# Fitting a helical minibinder to a histidine phosphatase

A protein surface that mixes oily side chains with charged and polar ones poses a chemical problem. A binder gains by shielding the oily groups from water, but every polar group it covers needs a partner to replace the water it loses. The target here, a histidine phosphatase family protein from Lactobacillaceae, presents such a mixture, with leucines and phenylalanines beside arginines and asparagines.

Target sequence: MIHFYLVRHGQTRLNRSRRLQGTTNSPLTKKGIRMAKRLGKELENIRFEAVYTSDLQRTQETARYILAENKQGYPPIYSDPDLRELSFGKFEEANNFTMVPTALRTLGLRKILRAFANEEHVSELTELFRTMDGEEEIETSVHLEQRFTRALKTIACEYEGKDCNILIVTHGLILSNFLESLNGDVPLFLVDNSRASRVDYADGKFEIIYINQLKQEENRA

Starting minibinder, 63 residues: MNLTDENIEEIAEEFKEAYMYRGKNYTIEDIVDEILERHKDKPTKVTREDVVAVMFNVAFVFR

This is the structural model for those sequences.
């Protein structure tokens, strides 16, 4: 059985300045570094067989800060581009407050509010960006889910027949979209920077164990 | 945008809390209307567009 520990990277400068950050990278903030180290201490007694990041620097930096606090060793770190965030296309680095007038004119308020109300709100909000992009560059929420799933399954094949822990450091929207695809009860803000979700994998099936864990929830029923 | 960082954080927290109770009897539009009502007498004018911008910020930037 593979125990995936799924982590969103630490807060970045683009996150702090309220700008969309897909494939565009920015460095971790001091707060982002501090929270990554705190998560590393919470995970300090977990032996990871390997660590996988996206090929974007913010995930690699976060992984290094997490592992620096680990008492069980410093496992190999690999990069996988299938773990990278949605590209927001022409909306990369856009400020939310400058983008919203365009969204209101293009989509209308009713369509935006319906996406927030939907049970698959992560998927629906992703599709709003595709509609505003004219479906030219931004990938579908289905393709986003499929490449993340493929990455995790490929990793699981490397450790077939082992019972081990794998750390995955990835991004907010792709992780939330994946968890939603597993019928996880995913609130709009589920995946905080530098918090862990756990998904177990065996026999072609994923099982959500916990999402965005708080310390009290470590004492599972 | 005319909102201060403090206004943005306040609206974000109000939205996040209210969103947990959304459903057929408590719509996203109801949440937006409640936020506007809470801010109507404050020095900084908050528009519906401002609340929607904070909702996007909560959905995509803080994540």
């Amino acid at each position: 059985m593979i125990h995936f520990y799924l982590v969103r990277h630490g807060q970045t400068r683009l996150n702090r300045s309220r700008r969309l950050q897909g494939t565009t990278n920015s460095p971790l903030t001091k707060k982002g570094i501090r929270m990554a180290k705190r998560l590393g201490k919470e995970l300090e007694n977990i032996r990871f067989e390997a660590v996988y990041t996206s090929d974007l620097q913010r995930t690699q930096e976060t992984a290094r800060y997490i592992l620096a606090e680990n008492k069980q060793g410093y496992p190999p770190i690999y990069s996988d581009p299938d773990l990278r965030e949605l590209s927001f296309g022409k909306f990369e680095e856009a400020n939310n407050f400058t983008m919203v007038p365009t969204a209101l004119r293009t989509l209308g308020l009713r369509k935006i509010l319906r996406a927030f109300a939907n049970e698959e709100h992560v998927s629906e909000l992703t599709e709003l960006f595709r509609t505003m992009d004219g479906e030219e560059e931004i990938e579908t929420s289905v393709h986003l889910e499929q490449r993340f799933t493929r990455a995790l399954k490929t990793i699981a094949c490397e450790y077939e027949g082992k019972d081990c822990n794998i750390l995955i450091v990835t991004h907010g929207l792709i992780l939330s979209n994946f968890l939603e695809s597993l019928n996880g009860d995913v609130p709009l803000f589920l995946v905080d920077n530098s918090r862990a979700s756990r998904v177990d994998y065996a026999d072609g099936k994923f099982e959500i164990i916990y999402i965005n864990q708080l310390k009290q929830e470590e004492n599972r029923a | 945008m005319n909102l201060t960082d403090e206004n943005i954080e306040e609206i974000a927290e109000e939205f996040k809390e209210a969103y947990m109770y959304r459903g057929k009897n408590y719509t996203i539009e109801d949440i937006v209307d409640e936020i506007l009502e809470r801010h109507k007498d404050k020095p900084t004018k908050v528009t519906r567009e401002d609340v929607v911008a904070v909702m996007f910020n909560v959905a995509f930037v803080f994540r």

All the structures and binding effects described here are computed, and none is measured.

The binder begins with its third helix against the target and further contacts from helices 1 and 2. Each mutant is made from, and compared with, the best design so far, called the reference. All mutations are in the binder.

## Helix 3 beside target Arg18 and Phe97

Asn57→Asp, in helix 3, is predicted to boost binding. The asparagine lies against target Arg18 and hydrogen-bonds to target Asn96. Aspartate, nearly identical in shape, keeps that hydrogen bond, forms a salt bridge with Arg18 and touches target Phe97. The likely benefit is a negative charge placed beside a positive one with no added bulk. This mutant becomes the reference.

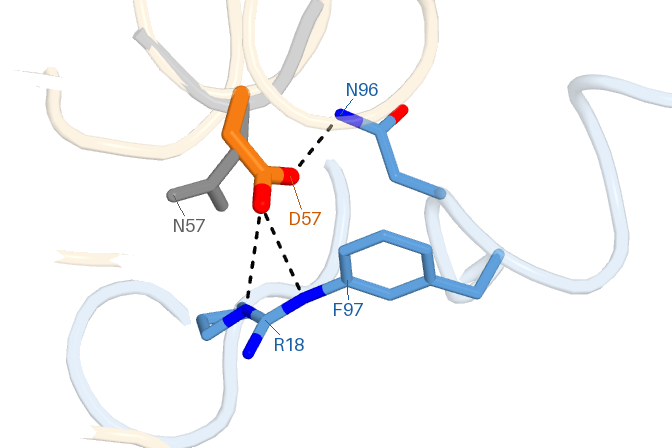
Asn57→Asp beside target Arg18, Asn96 and Phe97, with the old side chain in gray, the new one in orange and target residues in blue. Here and below, any dashes link polar atoms that lie close in one sampled model; some don't hold up in repeat predictions, and the text doesn't count them.

Val54→Thr, about a turn earlier, is expected to help. Threonine trades one of valine's methyl groups for a hydroxyl, and both residues only graze target Phe97, so the local contacts do not explain the gain. Elsewhere, binder Leu3 now meets target Phe97, and binder Phe56 meets target Asn96 and Phe129, which may reflect a subtle resettling. Thr54 joins Asp57 in the reference.

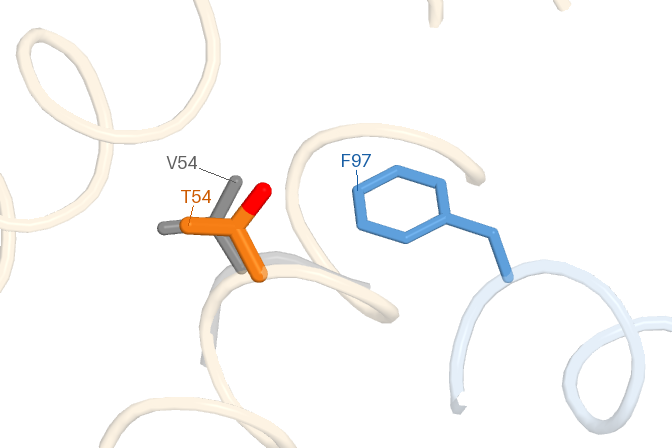
Val54→Thr beside target Phe97.

## The contact face of helix 3 and the tail

The mutant combining Glu49→Ala and Ala53→Phe in helix 3 with Phe62→Leu in the C-terminal tail underperforms badly in silico. Position 49 loses its contact with target Leu104, and position 62 its faint contacts with target Arg8 and Asn15. Phe53 meets the same target residues as alanine does: Asn96, Phe97 and Val100. A ring may crowd a space suited to a methyl group, but no single mutation can be blamed. None is kept.

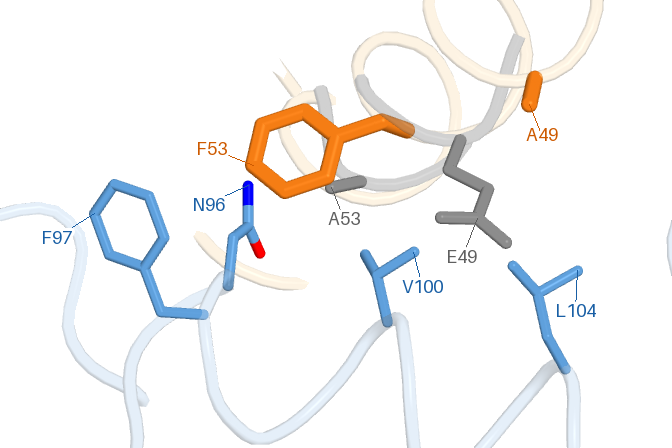
Ala53→Phe and Glu49→Ala with target Asn96, Phe97, Val100 and Leu104.

Val61→Glu, at the end of helix 3, is predicted to be deleterious. Valine nestles against target Asn15, Arg18 and Leu20, with a backbone hydrogen bond to Asn15. Glutamate gives up these contacts and merely brushes target Arg8. Despite the nearby arginines it forms no salt bridge, which suggests that fit matters more here than opposite charge. Val61 stays.

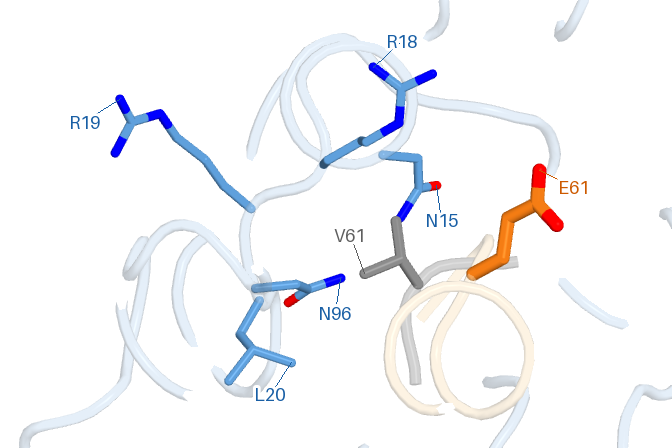
Val61→Glu with target Asn15, Arg18, Arg19, Leu20 and Asn96.

With Met55→Pro, in the middle of helix 3, the design is far less likely to bind, by the model. Methionine rests on target Phe116, whereas the mutant cannot be placed reliably on the target. Proline lacks the backbone amide hydrogen that a helix relies on, so it probably distorts the main binding helix. The reference is unchanged.

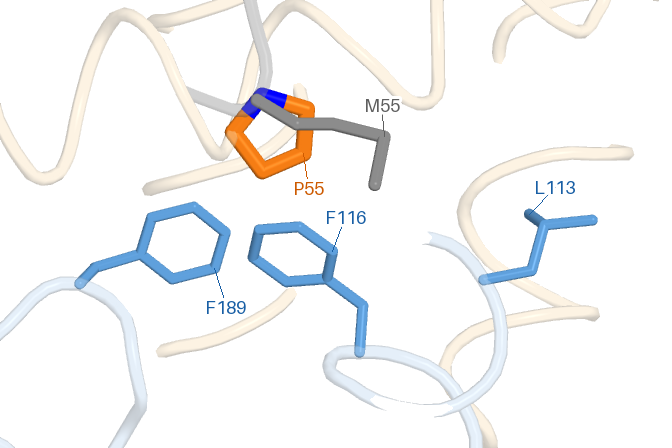
Met55→Pro with target Leu113, Phe116 and Phe189.

Phe56→Tyr, at the next position, is predicted to diminish binding sharply. Phenylalanine sits among target Asn96, Ile112, Phe116 and Phe129, a mostly nonpolar setting. The mutant yields no trustworthy bound arrangement, so its contacts cannot be read. Plausibly the added hydroxyl finds neither room nor a hydrogen-bonding partner. Phe56 is retained.

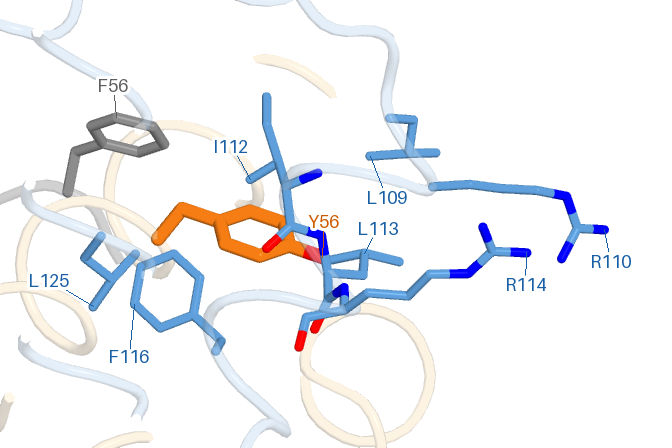
Phe56→Tyr, with the mutant laid onto the reference pose, near target Leu109, Ile112, Leu113, Phe116 and Leu125.

Arg63→Val, at the tip of the tail, is expected to hurt. Arginine only skims target Asn193, while valine contacts target Glu85, Phe88 and Leu173 and makes a backbone hydrogen bond to Asn15. Meanwhile, however, binder Phe56 loses touch with target Asn96 and Phe129. Anchoring the tail may come at the expense of more valuable packing along the helix, and the mutation is dropped.

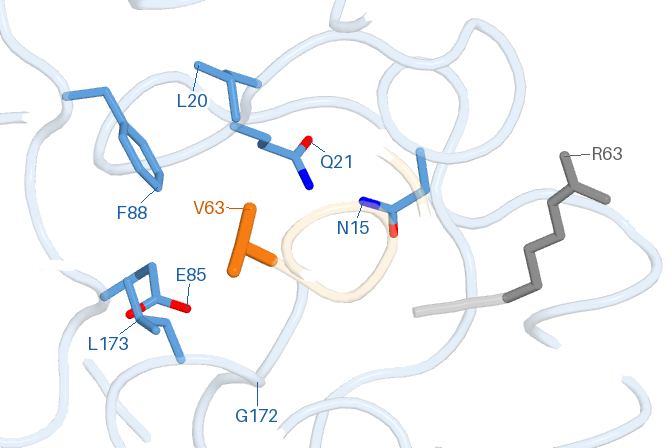
Arg63→Val, with the old binder laid onto the new pose, near target Asn15, Glu85, Phe88 and Leu173.

Val61→Ile underperforms the reference in silico. Although only one carbon larger, isoleucine loses valine's contacts with target Asn15, Arg18 and Leu20 and lies against Phe129 instead. In helix 1, binder Phe15 also parts from target Phe116. Together with the glutamate result, this suggests that the site prefers valine's compact shape to a longer side chain, charged or not. Valine again stays.

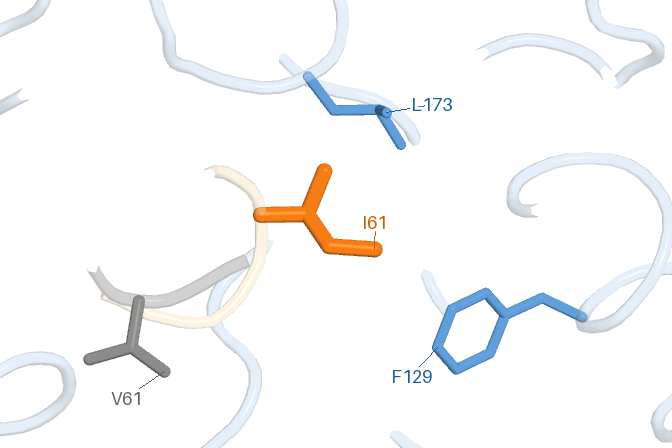
Val61→Ile, with the old binder laid onto the new pose, near target Phe129 and Leu173.

## Around target Phe116 and Phe129

Ala59→Asp, in helix 3, is predicted to be strongly deleterious. Alanine's methyl group tucks against target Phe116 and Leu188. Aspartate instead forms a salt bridge with target Arg8, while binder Phe15 loses its contact with Phe116 and binder Tyr19 its hydrogen bond to that residue's backbone. The nonpolar spot probably cannot accommodate a carboxylate, and the new ion pair does not appear to repay the disruption. The mutant is set aside.

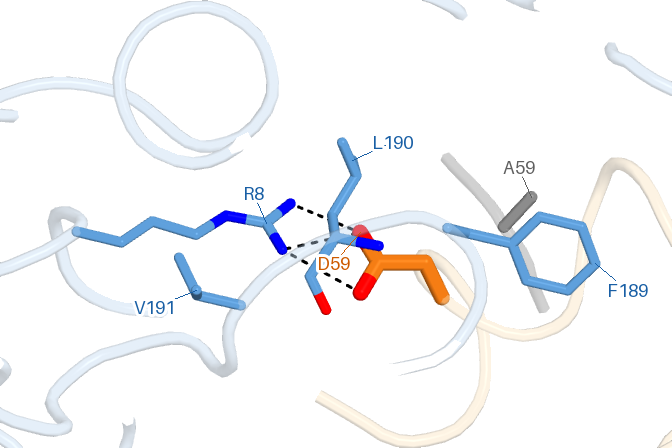
Ala59→Asp, with the old binder laid onto the new pose, near target Arg8, Phe189, Leu190 and Val191.

Together, Phe15→Leu in helix 1 and Phe56→Met and Phe60→Val in helix 3 are expected to hurt severely. Position 15 leaves target Phe116 and scarcely reaches Phe189. Met56 keeps target Ile112 and Phe116 but loses Asn96 and Phe129. Val60 keeps target Leu20, Phe88, Leu125 and Phe129 but loses Leu173. All the replacements are hydrophobic, so oiliness alone seems insufficient without the size and flat faces of the rings. The individual costs cannot be separated, and the reference keeps all three phenylalanines.

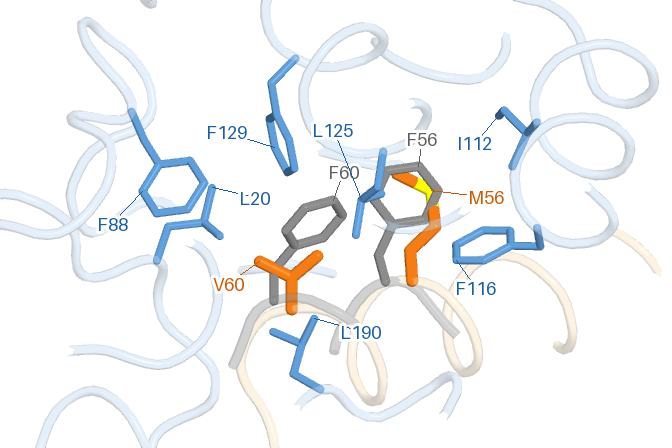
Phe60→Val and Phe56→Met with target Leu20, Phe88, Ile112, Phe116, Leu125 and Phe129.

## The two ends of helix 3

Glu49→Met, near the start of the helix, makes the design less likely to bind, by the model. Methionine preserves glutamate's contact with target Leu104 and adds Pro101, while binder Leu3 slips from target Phe97 and binder Val61 from target Asn15. The local contacts do not account for the decline. Glutamate may help stabilize the helix, as acidic residues often do near a helix's N-terminus, and it remains in the reference.

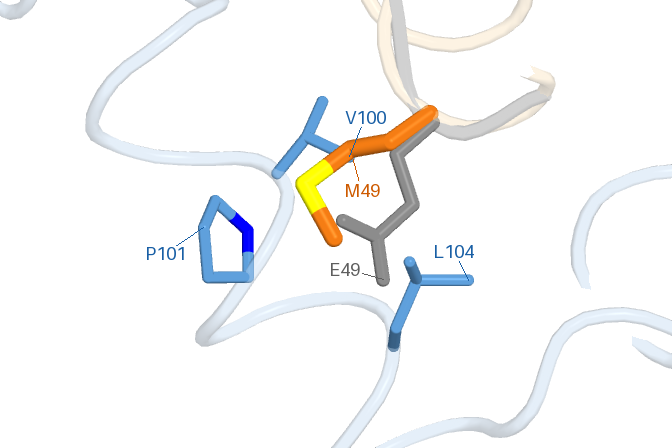
Glu49→Met with target Val100, Pro101 and Leu104.

Toward the other end, Ala59→Ser is predicted to diminish binding greatly. Serine still touches target Leu188 but not Phe116, and the binder shifts on the target. As with aspartate, binder Phe15 loses its packing against Phe116 and binder Tyr19 its hydrogen bond there. Both results suggest that position 59 needs a small nonpolar group, since even an uncharged hydroxyl is costly. Alanine is kept.

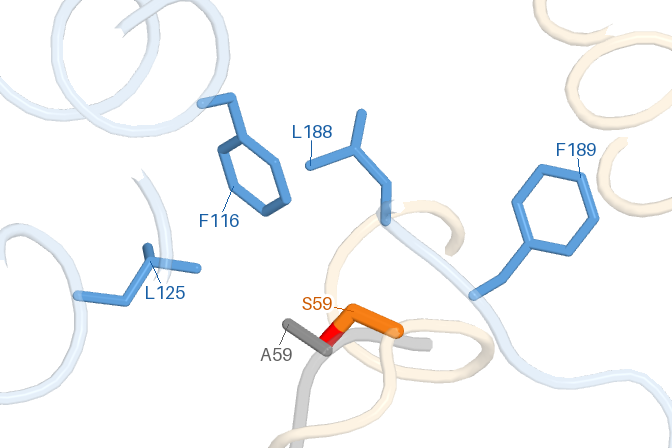
Ala59→Ser with target Phe116, Leu125, Leu188 and Phe189.

Next door, Phe60→Tyr underperforms in silico by a wide margin. Phenylalanine occupies a pocket lined by target Leu20, Phe88, Leu125, Phe129 and Leu173. Tyrosine retains only Leu173 from this lining and otherwise lies against target Val122, Gly172, Ser176 and Leu190. The salt bridge between binder Asp5 and target Arg18 also breaks. The oily pocket presumably excludes the hydroxyl, and the mutation is not carried forward.

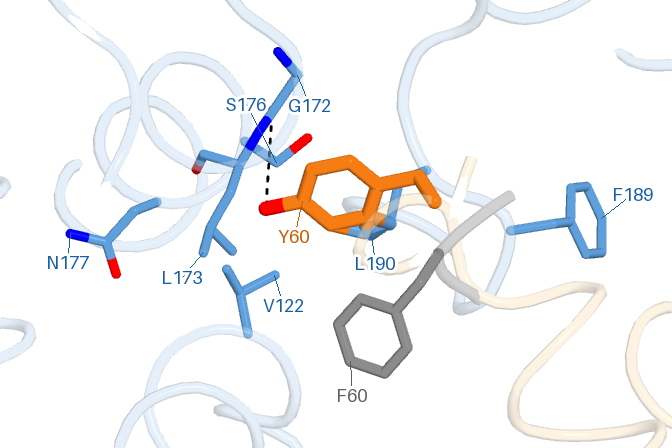
Phe60→Tyr, with the old binder laid onto the new pose, near target Val122, Gly172, Leu173, Ser176 and Leu190.

Phe60→His is predicted to be deleterious, though less so than tyrosine. The binder shifts, and histidine leaves the pocket for target Ser176 and the loop from Val186 to Leu190. It hydrogen-bonds to Ser176 and the backbone of target Pro187, and its own backbone pairs with that of target Leu188. These bonds may partly offset the lost burial, but both polar rings point to a pocket that prefers hydrocarbon. Phe60 stays.

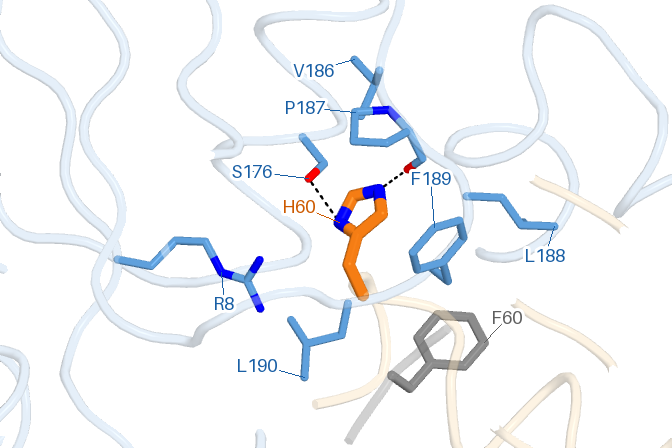
Phe60→His, with the old binder laid onto the new pose, near target Ser176, Val186, Pro187, Leu188, Phe189 and Leu190.

## Helix 2 and the edges of the interface

The mutant combining Ile28→Met in helix 2, Arg48→Thr in helix 3 and Phe62→Gly in the tail outperforms the reference in silico. Methionine keeps isoleucine's contacts with target Phe116 and Ala117 and also reaches Leu113. Threonine settles against target Leu109, which arginine only grazes, and neighboring binder Glu49 picks up target Pro101. Position 62 makes only glancing contacts before and after. Fuller coverage of the target's leucines is a reasonable explanation, although the credit cannot be divided. All three mutations are carried forward.

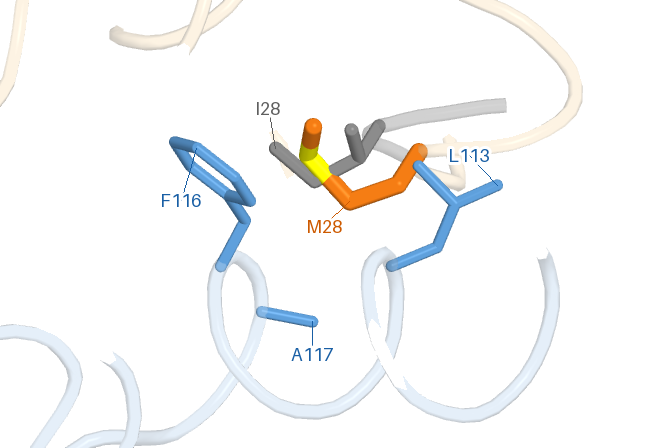
Ile28→Met with target Leu113, Phe116 and Ala117.

## The whole interface

The best design overall carries Ile28→Met, Arg48→Thr, Val54→Thr, Asn57→Asp and Phe62→Gly. It far outperforms the starting design in silico, and its interface is predicted with confidence.

Final sequence: MNLTDENIEEIAEEFKEAYMYRGKNYTMEDIVDEILERHKDKPTKVTTEDVVATMFDVAFVGR

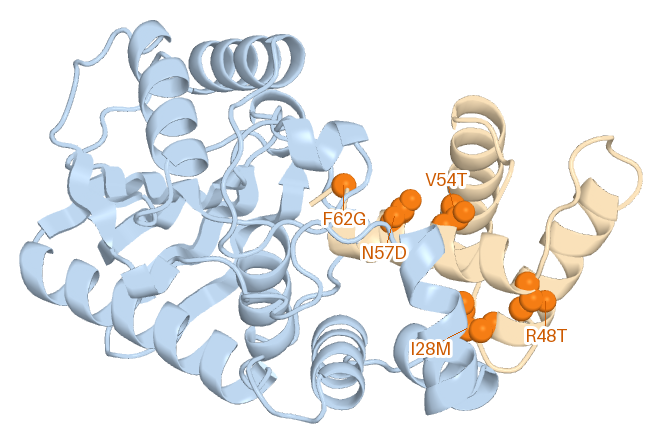
The final complex, with the target in pale blue, the binder in pale orange and side chains that differ from the start as orange spheres.

The predictions favor an unbroken helix 3 with a closely fitted nonpolar face. This means phenylalanine at 56 against target Ile112, Phe116 and Phe129, phenylalanine at 60 in the pocket around target Phe88 and Leu125, alanine at 59 against target Phe116 and Leu188, and valine at 61 beside target Leu20. Binder Phe15, Tyr19, Met28 and Met55 complete the cover of Phe116.

Near target Arg18, the predictions favor acidic side chains. Binder Asp5 and Glu9 form salt bridges to it, and aspartate is preferred to asparagine at 57, although in the final model Asp57 lies against Arg18 and hydrogen-bonds to target Asn96 without its earlier salt bridge. Threonine is favored at 54 and glutamate at 49.

The predictions argue against proline within helix 3, polar groups at 56, 59 or 60, longer side chains at 61, and new contacts gained by displacing the hydrophobic core.